# An antibody Fv against a Paenibacillus BppU N-terminal domain-containing protein

Target sequence: MAMKNQNFEMFAGDTKNVTVTVTGVDLTGASVKWAMKKSIYNAEPDVYKDTLTGVTITAPDKFVIAFKPADTAALSGGFYHEAEVTDASGNVSTLLSGTITVNRSGV

Starting Fv: VH: QVQLKESGPGLVAPSQSLSITCTVSGFSLTSAADNWIRQPPGKGLEWLGMIYWNGGEHYNSALKSRLSITKDNSKSQVFLKMNSLQTDDTARYYCARGDDDDELLGAFAYWGQGTLVTVSA VL: DIQMTQTTSSLSASLGDRVTISCRASHDIYGFLNWYQQKPDGTLKLLIYYADELYSGVPSRFSGSGSGTDYSLTISNLEQEDVATYFCQQFQPPPRTFGGGTKLEIK

Backbone model:
């Protein structure tokens, strides 16, 4: 089950914690991989996080993505992003997708 | 206002099981996990495990085989059971939980006063 | 499991001083870090969450900072009520782990 059109904005170089609420999945004992890319066709993500590196699960229906300044300092414009879950039984599915707009700082 | 209070046996003999109840009063929080933490005398804090509102559980890996956390939502109670007690399980046992605010789900915003459990022959 | 280290087990300072308590993680914890105060009677209170966010009702003389593996709690203008033991705690994927604590005394 995938939650589409999960869109948000941020400023390049910000420290930011984004809480994502999901439906229809129990994140207990799960792992999450999340990435953002300028194009879905790019082999390498522009930012990647997982439950060992910058994602934490805080509730059975919630996880947090931690952005460091260096993650986005050199980025601007629109990005595609997607999260994938591996549940406690080992089943893999797309959890959400959407767009992120990275705005340049005025200062 | 959320309040937590632990109730336990006080003194327990080695090899027996420990049962502690955490009673939550005030407003019933539904999104935050209920956690158990212990502190041996003169030492630091050790996280034991937690249970989510939907019954999902996590345990300290070193203690997992001896621990069970359950809850009764209708009574606003959370239970800790620990089997095969040894003298080094002597500690003050706390229950703790976050707030339903998304930013506080990973923190222990509410703590009980703790209950001392002594394991001694 | 992520090991949290507070190398200073006790520290003594005067009223009005500024003190800094250090906490180091064995791996990057991405700002997923909380600070707690334990009064001599055993009472525990949350001070700081997400490394630098002040919890409601906590005096502004408390502040947190750090990133990666190195974090600190600063108490400005030390007061008598600040006599306590201070613990850091990470909330990356379980198990949650605490630092060993730093006992603060006032002389």
């Amino acid at each position: 089950m995938a939650m589409k059109n999960q869109n948000f904005e941020m400023f390049a170089g910000d420290t930011k914690n984004v809480t994502v609420t999901v439906t229809g999945v129990d994140l207990t004992g799960a792992s999450v991989k999340w990435a953002m890319k300028k194009s879905i066709y790019n082999a390498e993500p522009d930012v990647y996080k997982d439950t060992l590196t910058g994602v934490t699960i805080t509730a059975p229906d919630k996880f947090v993505i931690a952005f460091k300044p260096a993650d986005t300092a050199a980025l601007s414009g629109g990005f595609y992003h997607e999260a994938e879950v591996t549940d406690a039984s080992g089943n893999v599915s797309t959890l959400l997708s959407g767009t992120i707009t990275v705005n340049r700082s005025g200062v | 206002q959320v309040q937590l209070k632990e109730s336990g046996p006080g003194l327990v003999a080695p090899s027996q099981s420990l049962s502690i109840t955490c009673t939550v009063s005030g407003f019933s929080l539904t999104s935050a996990a209920d956690n158990w933490i212990r502190q041996p005398p003169g030492k630091g804090l050790e996280w034991l495990g937690m249970i989510y509102w939907n019954g999902g559980e996590h345990y300290n890996s070193a203690l997992k085989s001896r621990l069970s956390i359950t809850k009764d939502n209708s009574k606003s109670q959370v239970f800790l059971k620990m089997n095969s007690l040894q003298t080094d399980d002597t500690a003050r046992y706390y229950c703790a939980r976050g707030d339903d605010d998304d930013e506080l789900l990973g923190a222990f915003a509410y703590w009980g006063q703790g209950t001392l459990v002594t394991v001694s022959a | 499991d992520i090991q949290m280290t507070q190398t200073t087990s006790s520290l003594s300072a005067s009223l009005g001083d500024r003190v800094t308590i250090s906490c180091r993680a064995s791996h990057d914890i991405y700002g997923f870090l909380n600070w707690y105060q334990q009064k001599p009677d055993g009472t525990l209170k949350l001070l700081i969450y997400y490394a630098d966010e002040l919890y409601s009702g906590v005096p502004s003389r408390f502040s947190g900072s750090g990133s990666g593996t190195d974090y600190s709690l600063t108490i400005s203008n030390l007061e008598q009520e600040d006599v306590a033991t201070y613990f850091c705690q990470q909330f990356q994927p379980p198990p949650r782990t605490f630092g060993g604590g730093t006992k603060l005394e006032i002389k």

The site on this BppU protein ran from Lys49 to Lys68 and took in nearby Asn17, Thr19, Asp26 and Thr28. VL faced mainly the Thr51 to Thr56 stretch, while VH lay around Pro60 and Lys62. Numbering is sequential along each chain. All structures and binding effects here are computed estimates that only experiments could confirm.

## The VH loops and the VL aromatics

The first step changed VH Asn54 to Pro and VH Gly106 to Glu. Asn54 had hydrogen-bonded to target Asp26 and rested on Pro60, while Gly106 grazed Thr58. The pair was predicted to underperform the starting design badly. No reliable pose emerged. Proline cannot donate that hydrogen bond, and glutamate may have crowded the glycine site.

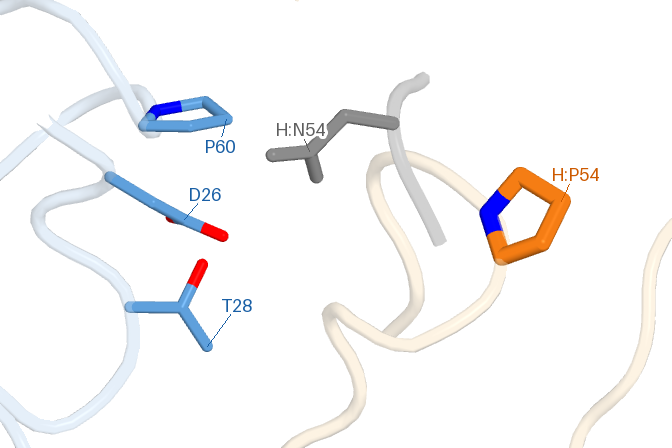
VH Asn54 to Pro, overlaid on the earlier pose near target Asp26, Thr28 and Pro60, with the old side chain gray, the new one orange and the target blue. Only one of the repeated predictions is pictured each time, with dashes for its possible hydrogen bonds; the text goes by what most predictions agree on, which may be fewer bonds.

Next came VH Gly106 to Ser, beside target Thr58, and VL Phe91 to Asp. Phe91 had covered Thr56 and Thr58, with a backbone hydrogen bond to Thr56. The variant was modelled as a severely compromised binder, with no dependable placement. Putting a charge against the threonines may have been costly.

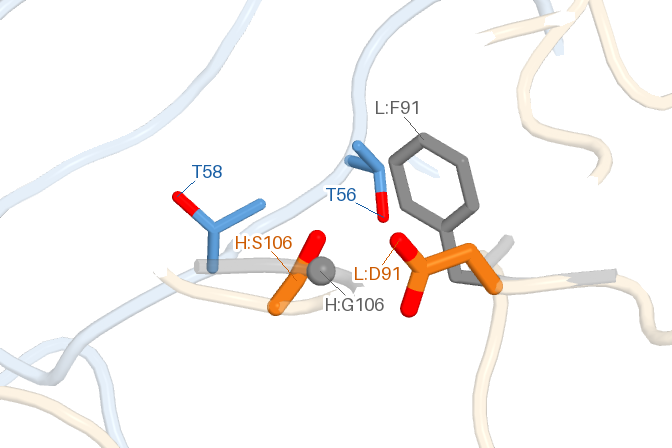
VL Phe91 to Asp and VH Gly106 to Ser, overlaid on the earlier pose by target Thr56 and Thr58.

VH Asn54 to Val, at the Asp26 contact, was paired with VL Tyr30 to His, whose original ring lay on target Thr53, Gly54 and Lys68. Carrying both, the Fv was predicted to bind far worse than the starting design. Its pose was uncertain. Valine cannot hydrogen-bond to Asp26, and histidine offers less packing surface, so either could have contributed.

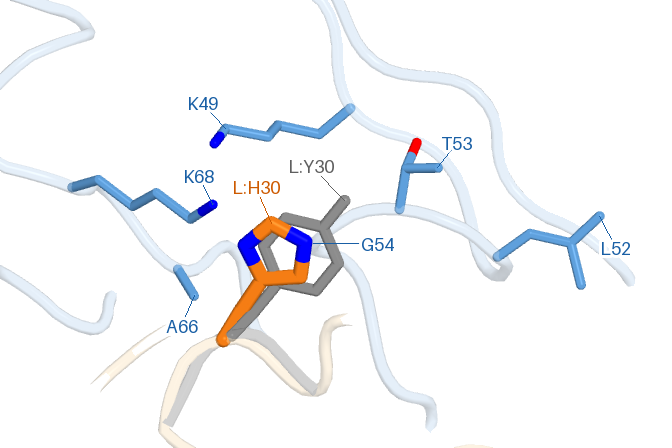
VL Tyr30 to His, overlaid on the earlier pose near target Thr53, Gly54 and Lys68.

The following step took VH Trp53 to Phe and VL Phe91 to Leu, where the old rings touched target Pro60 and the Thr56 and Thr58 pair, respectively. In the prediction, this set underperformed the starting design. Phe53 made no lasting contact, and Leu91 kept the backbone hydrogen bond but lost the packing. Leucine probably covered the threonines less well, though its effect was not isolated.

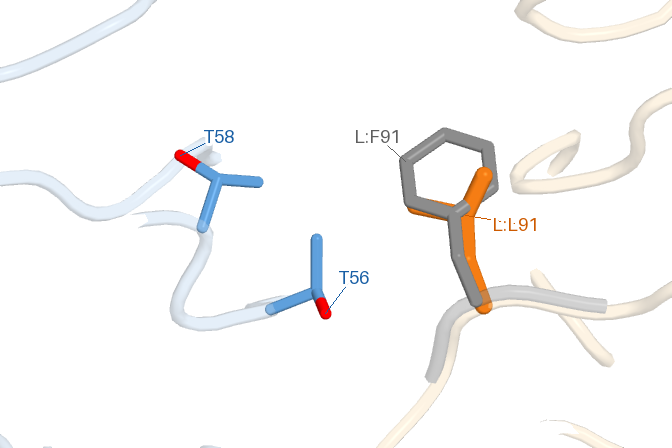
VL Phe91 to Leu, beside target Thr56 and Thr58.

## The target's Thr51 to Lys68 surface

VL Phe32 to Ile was combined with VL Pro93 to Ile. Phe32 had spanned target Gly54, Val55, Thr56, Val64 and Ala66, and Pro93 had touched Thr51. The variant was modelled as an improved binder and became the best design so far. Ile32 no longer reached Val55 or Val64, but Ile93 packed against Leu52, and VL Gln92 gained a hydrogen bond to the Gly54 backbone. Those gains may have outweighed the lost coverage.

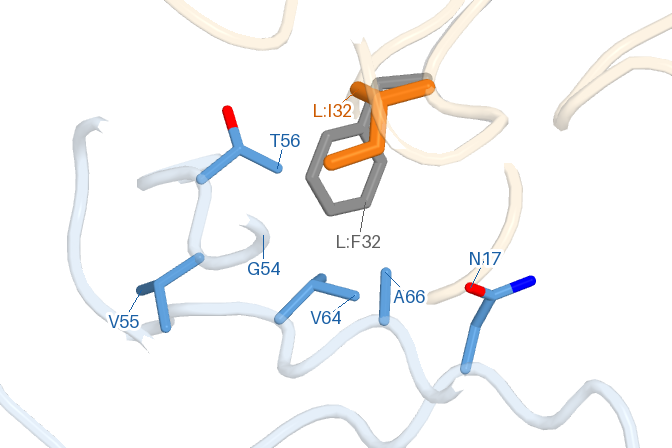
VL Phe32 to Ile, among target Gly54, Val55, Thr56, Val64 and Ala66.

On that design, a step changed VH Leu105 to Pro and VL Asp28 to Pro. Leu105 had leaned on target Lys62, and Asp28 had formed a salt bridge with Lys68. With these edits, predicted binding fell far below the best design so far. No credible pose was found. The salt bridge was no longer possible, and the prolines may have distorted their loops.

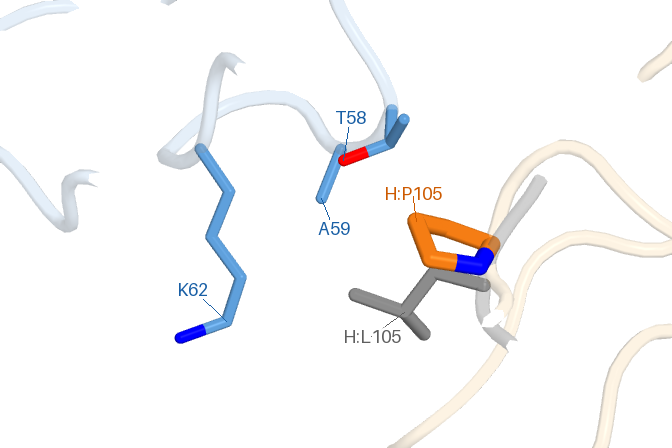
VH Leu105 to Pro, overlaid on the earlier pose near target Thr58, Ala59 and Lys62.

A single edit, VL Ile32 to Phe, reversed the earlier change at the residue touching target Gly54, Thr56 and Ala66. It was predicted to outperform the best design so far and was kept. The ring regained Val55 and Val64, and VL Gln92 added a backbone hydrogen bond to Thr56. A broad, flat side chain apparently suited this patch of small residues. Only VL Pro93 to Ile now differed from the start, which credited that edit with the net gain.

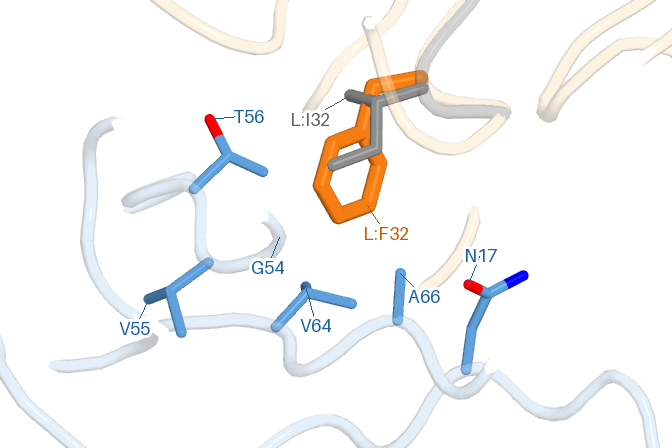
VL Ile32 to Phe, among target Gly54, Val55, Thr56, Val64 and Ala66.

## VH around Pro60 and Lys62

VH Tyr52 to Glu came with VH Glu57 to Asp. Tyr52 had packed against target Thr28, Ala59 and Pro60, whereas Glu57 only brushed Thr28. The variant was modelled as a much poorer binder than the best design so far and could not be placed reliably. Replacing a ring with a charge on this largely nonpolar patch was the likelier cause.

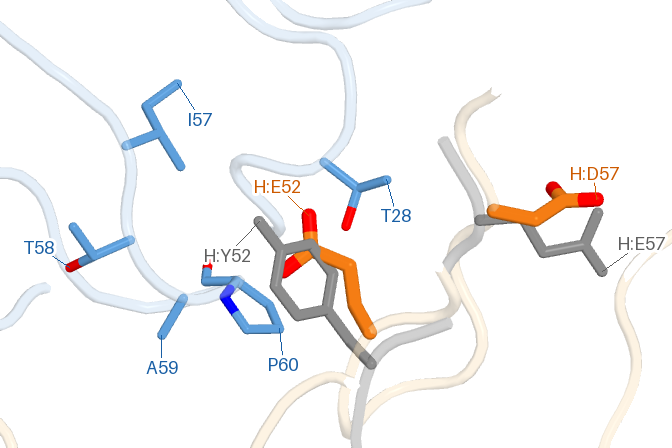
VH Tyr52 to Glu and VH Glu57 to Asp, overlaid on the earlier pose near target Thr28, Ala59 and Pro60.

The next edits were VH Asp102 to Trp and VH Gly106 to Gln. Asp102 had touched target Thr19 and formed a salt bridge with Lys62, and Gly106 lay just against Thr58. Carrying them, the Fv was expected to bind far worse. Trp102 retained only Thr19, while Gln106 packed on Thr58 and hydrogen-bonded to its backbone. VH Tyr52 lost Thr28, and VL Tyr50 lost Val64. The new bond seemingly could not repay the missing salt bridge and packing.

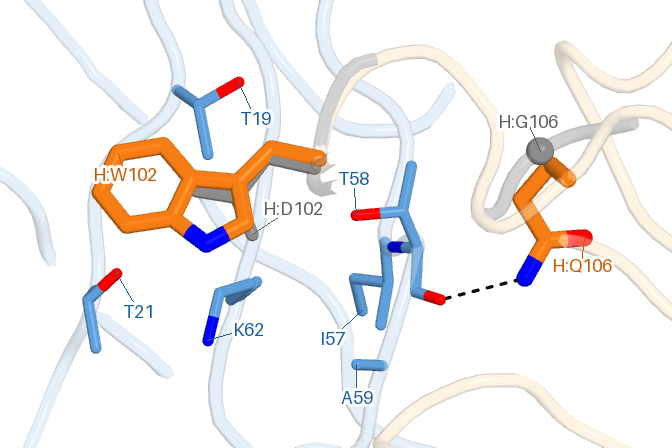
VH Asp102 to Trp and VH Gly106 to Gln, near target Thr19, Thr58 and Lys62.

## The Gly54 to Ala66 patch and VH partners

VH Leu105 to Trp, at the contact with target Lys62, accompanied VL Phe32 to Gln, on the patch around Val55 and Val64. The set was predicted to fall far short of the best design so far. No trustworthy pose resulted. Tryptophan may have been too bulky, and glutamine too polar for the patch.

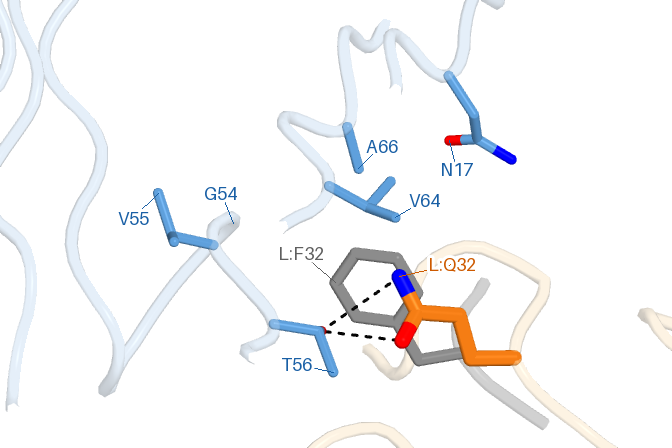
VL Phe32 to Gln, near target Gly54, Val55, Thr56, Val64 and Ala66.

The same positions, with the same starting contacts, then received VH Leu105 to Val and VL Phe32 to Tyr. This variant was modelled as a heavily compromised binder, again without a secure pose. Valine might have fallen short of target Lys62, or the tyrosine hydroxyl might have lacked room.

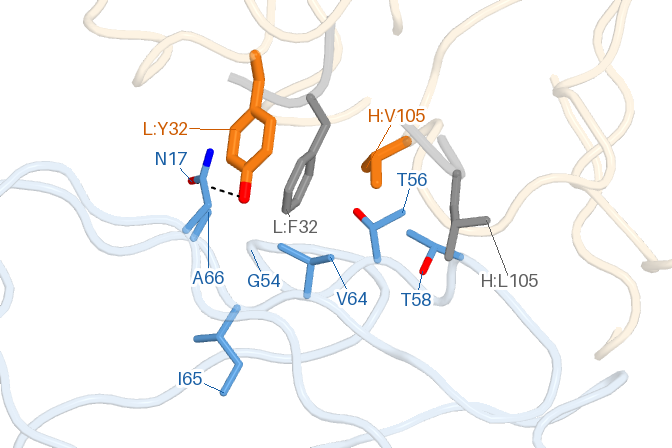
VL Phe32 to Tyr and VH Leu105 to Val, near target Thr56, Thr58, Val64 and Ala66.

VH Glu57 to Lys, at the fringe by target Thr28, was tried with VL Phe32 to Asn on the Val64 patch. With both, the Fv was predicted to bind far worse than the best design so far. Lys57 remained marginal. Asn32 touched only Thr56, hydrogen-bonding to it, and VL Gln92 also gained a bond there. However, VL Phe91 lost its Thr56 bond, VL Tyr50 lost Val64 and VH Trp53 lost Pro60. New polar contacts appeared to be a poor exchange for the ring's coverage.

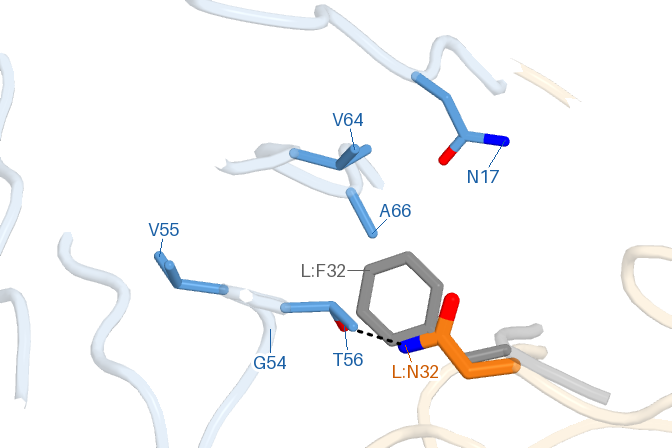
VL Phe32 to Asn, near target Gly54, Val55, Thr56, Val64 and Ala66.

## CDR-H2 and the VL loops

Another step changed VH Trp53 to Ser and VH His58 to Leu. Trp53 had rested on target Pro60, and His58 by then only skimmed Gly29. The pair was predicted to outperform the best design so far, and both edits were carried forward. Neither new residue held a persistent target contact, so the contacts did not explain the gain.

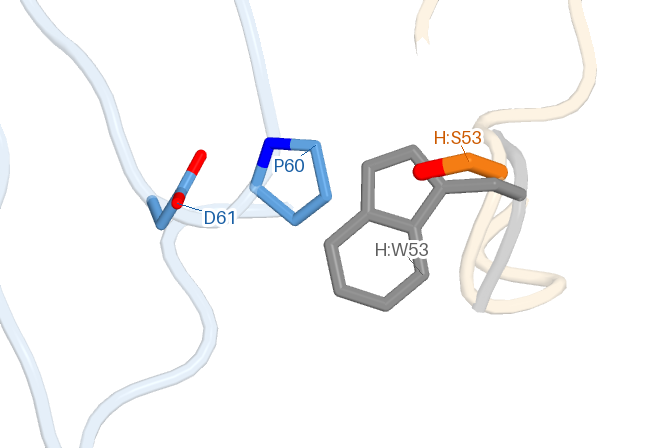
VH Trp53 to Ser, near target Pro60 and Asp61.

VL Phe91 to Gln was joined by VL Gln92 to Ser. Both old residues had backbone hydrogen bonds to target Thr56, on which Phe91 also packed, and Gln92 bonded to the backbone of Thr51, Gly54 and Val55. The variant was modelled as a far weaker binder than the best design so far. Its placement was unreliable. Serine was probably too short to sustain that network, and the neighbouring ring was gone too.

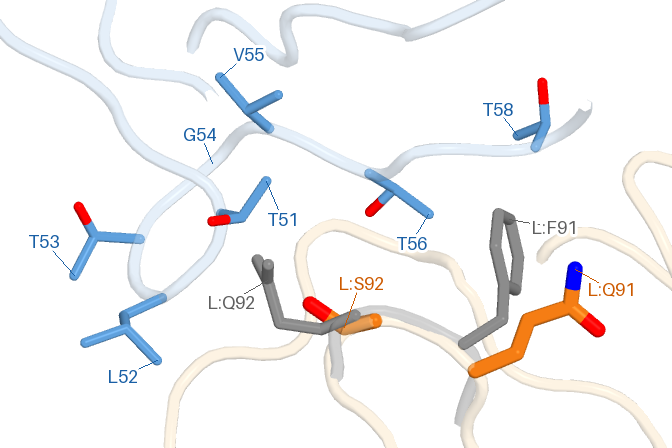
VL Gln92 to Ser and VL Phe91 to Gln, along target Thr51 to Thr56 and Thr58.

VH Tyr52 to Glu returned, now with VH Asp102 to Ser, altering the ring on target Thr28, Ala59 and Pro60 and the salt-bridge partner of Lys62. Carrying these, the Fv was expected to bind far worse. No convincing pose formed, plausibly because both ring packing and charge pairing had been removed.

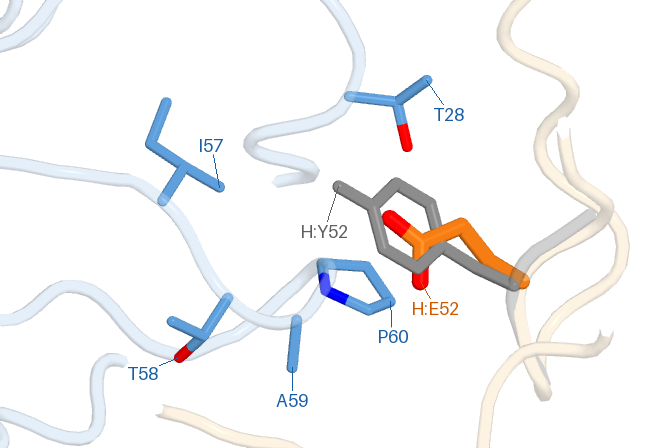
VH Tyr52 to Glu, overlaid on the earlier pose near target Thr28, Ala59 and Pro60.

VL Tyr30 to Asn and VL Phe91 to Thr replaced the ring on target Thr53, Gly54 and Lys68 and the ring on Thr56. The set was predicted to trail the best design so far by a wide margin. Its pose was unresolved. The small polar replacements probably left too little surface against the target.

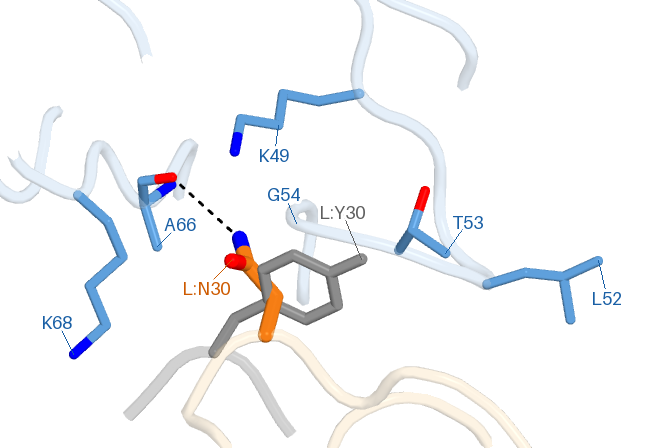
VL Tyr30 to Asn, near target Thr53, Gly54 and Lys68.

VH Tyr52 to Phe, on target Thr28, Ala59 and Pro60, was combined with VL Phe32 to Asn, on the Val64 patch. The variant was modelled as a badly compromised binder, with no dependable pose. Asn32 was the stronger suspect, given its earlier loss of coverage, but a role for the Tyr52 hydroxyl could not be excluded.

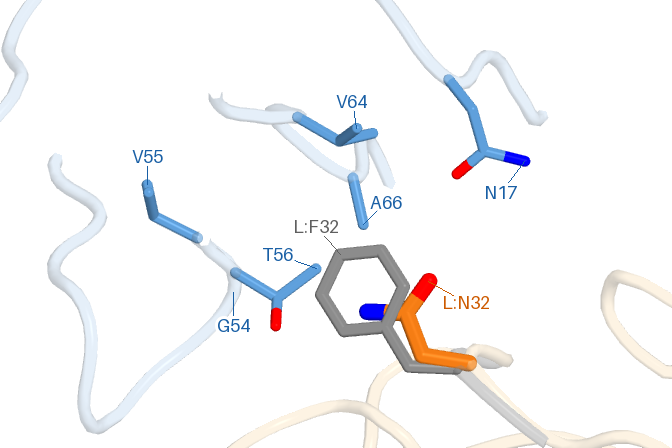
VL Phe32 to Asn, overlaid on the earlier pose near target Gly54, Val55, Thr56, Val64 and Ala66.

## The interface as a whole

The best design overall carried VH Trp53 to Ser, VH His58 to Leu and VL Pro93 to Ile. It was predicted to bind far better than the start, with a confidently modelled interface.

Final Fv: VH: QVQLKESGPGLVAPSQSLSITCTVSGFSLTSAADNWIRQPPGKGLEWLGMIYSNGGELYNSALKSRLSITKDNSKSQVFLKMNSLQTDDTARYYCARGDDDDELLGAFAYWGQGTLVTVSA VL: DIQMTQTTSSLSASLGDRVTISCRASHDIYGFLNWYQQKPDGTLKLLIYYADELYSGVPSRFSGSGSGTDYSLTISNLEQEDVATYFCQQFQIPPRTFGGGTKLEIK

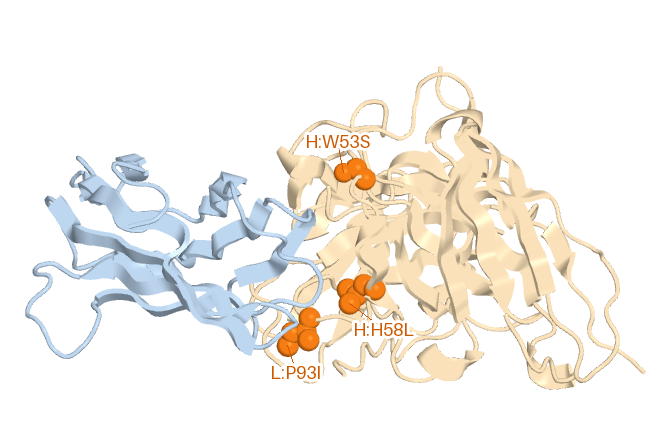
The final complex, with the target pale blue, the Fv pale orange and side chains that differ from the start as orange spheres.

In VL, the predictions favored phenylalanine at 32 across the target's Gly54 to Ala66 patch and isoleucine at 93 against Leu52, the only choices isolated by comparison. Paired edits supported keeping rings at VL 30 and 91, Gln92 for its reach to the target backbone, and Asp28 opposite Lys68. VL Tyr50, on Asn17 and Val64, went untested.

In VH, they favored Tyr52 on Ala59 and Pro60, Asn54 as a donor to Asp26, and Asp102 and Leu105 at Lys62. Position 53 did not need a ring, and serine there did well alongside Leu58.

The predictions argued against polar or charged replacements for the packing rings, loss of either lysine's acidic partner, new prolines in the contact loops, and enlarging VH Gly106, although each of these was tried only alongside another edit.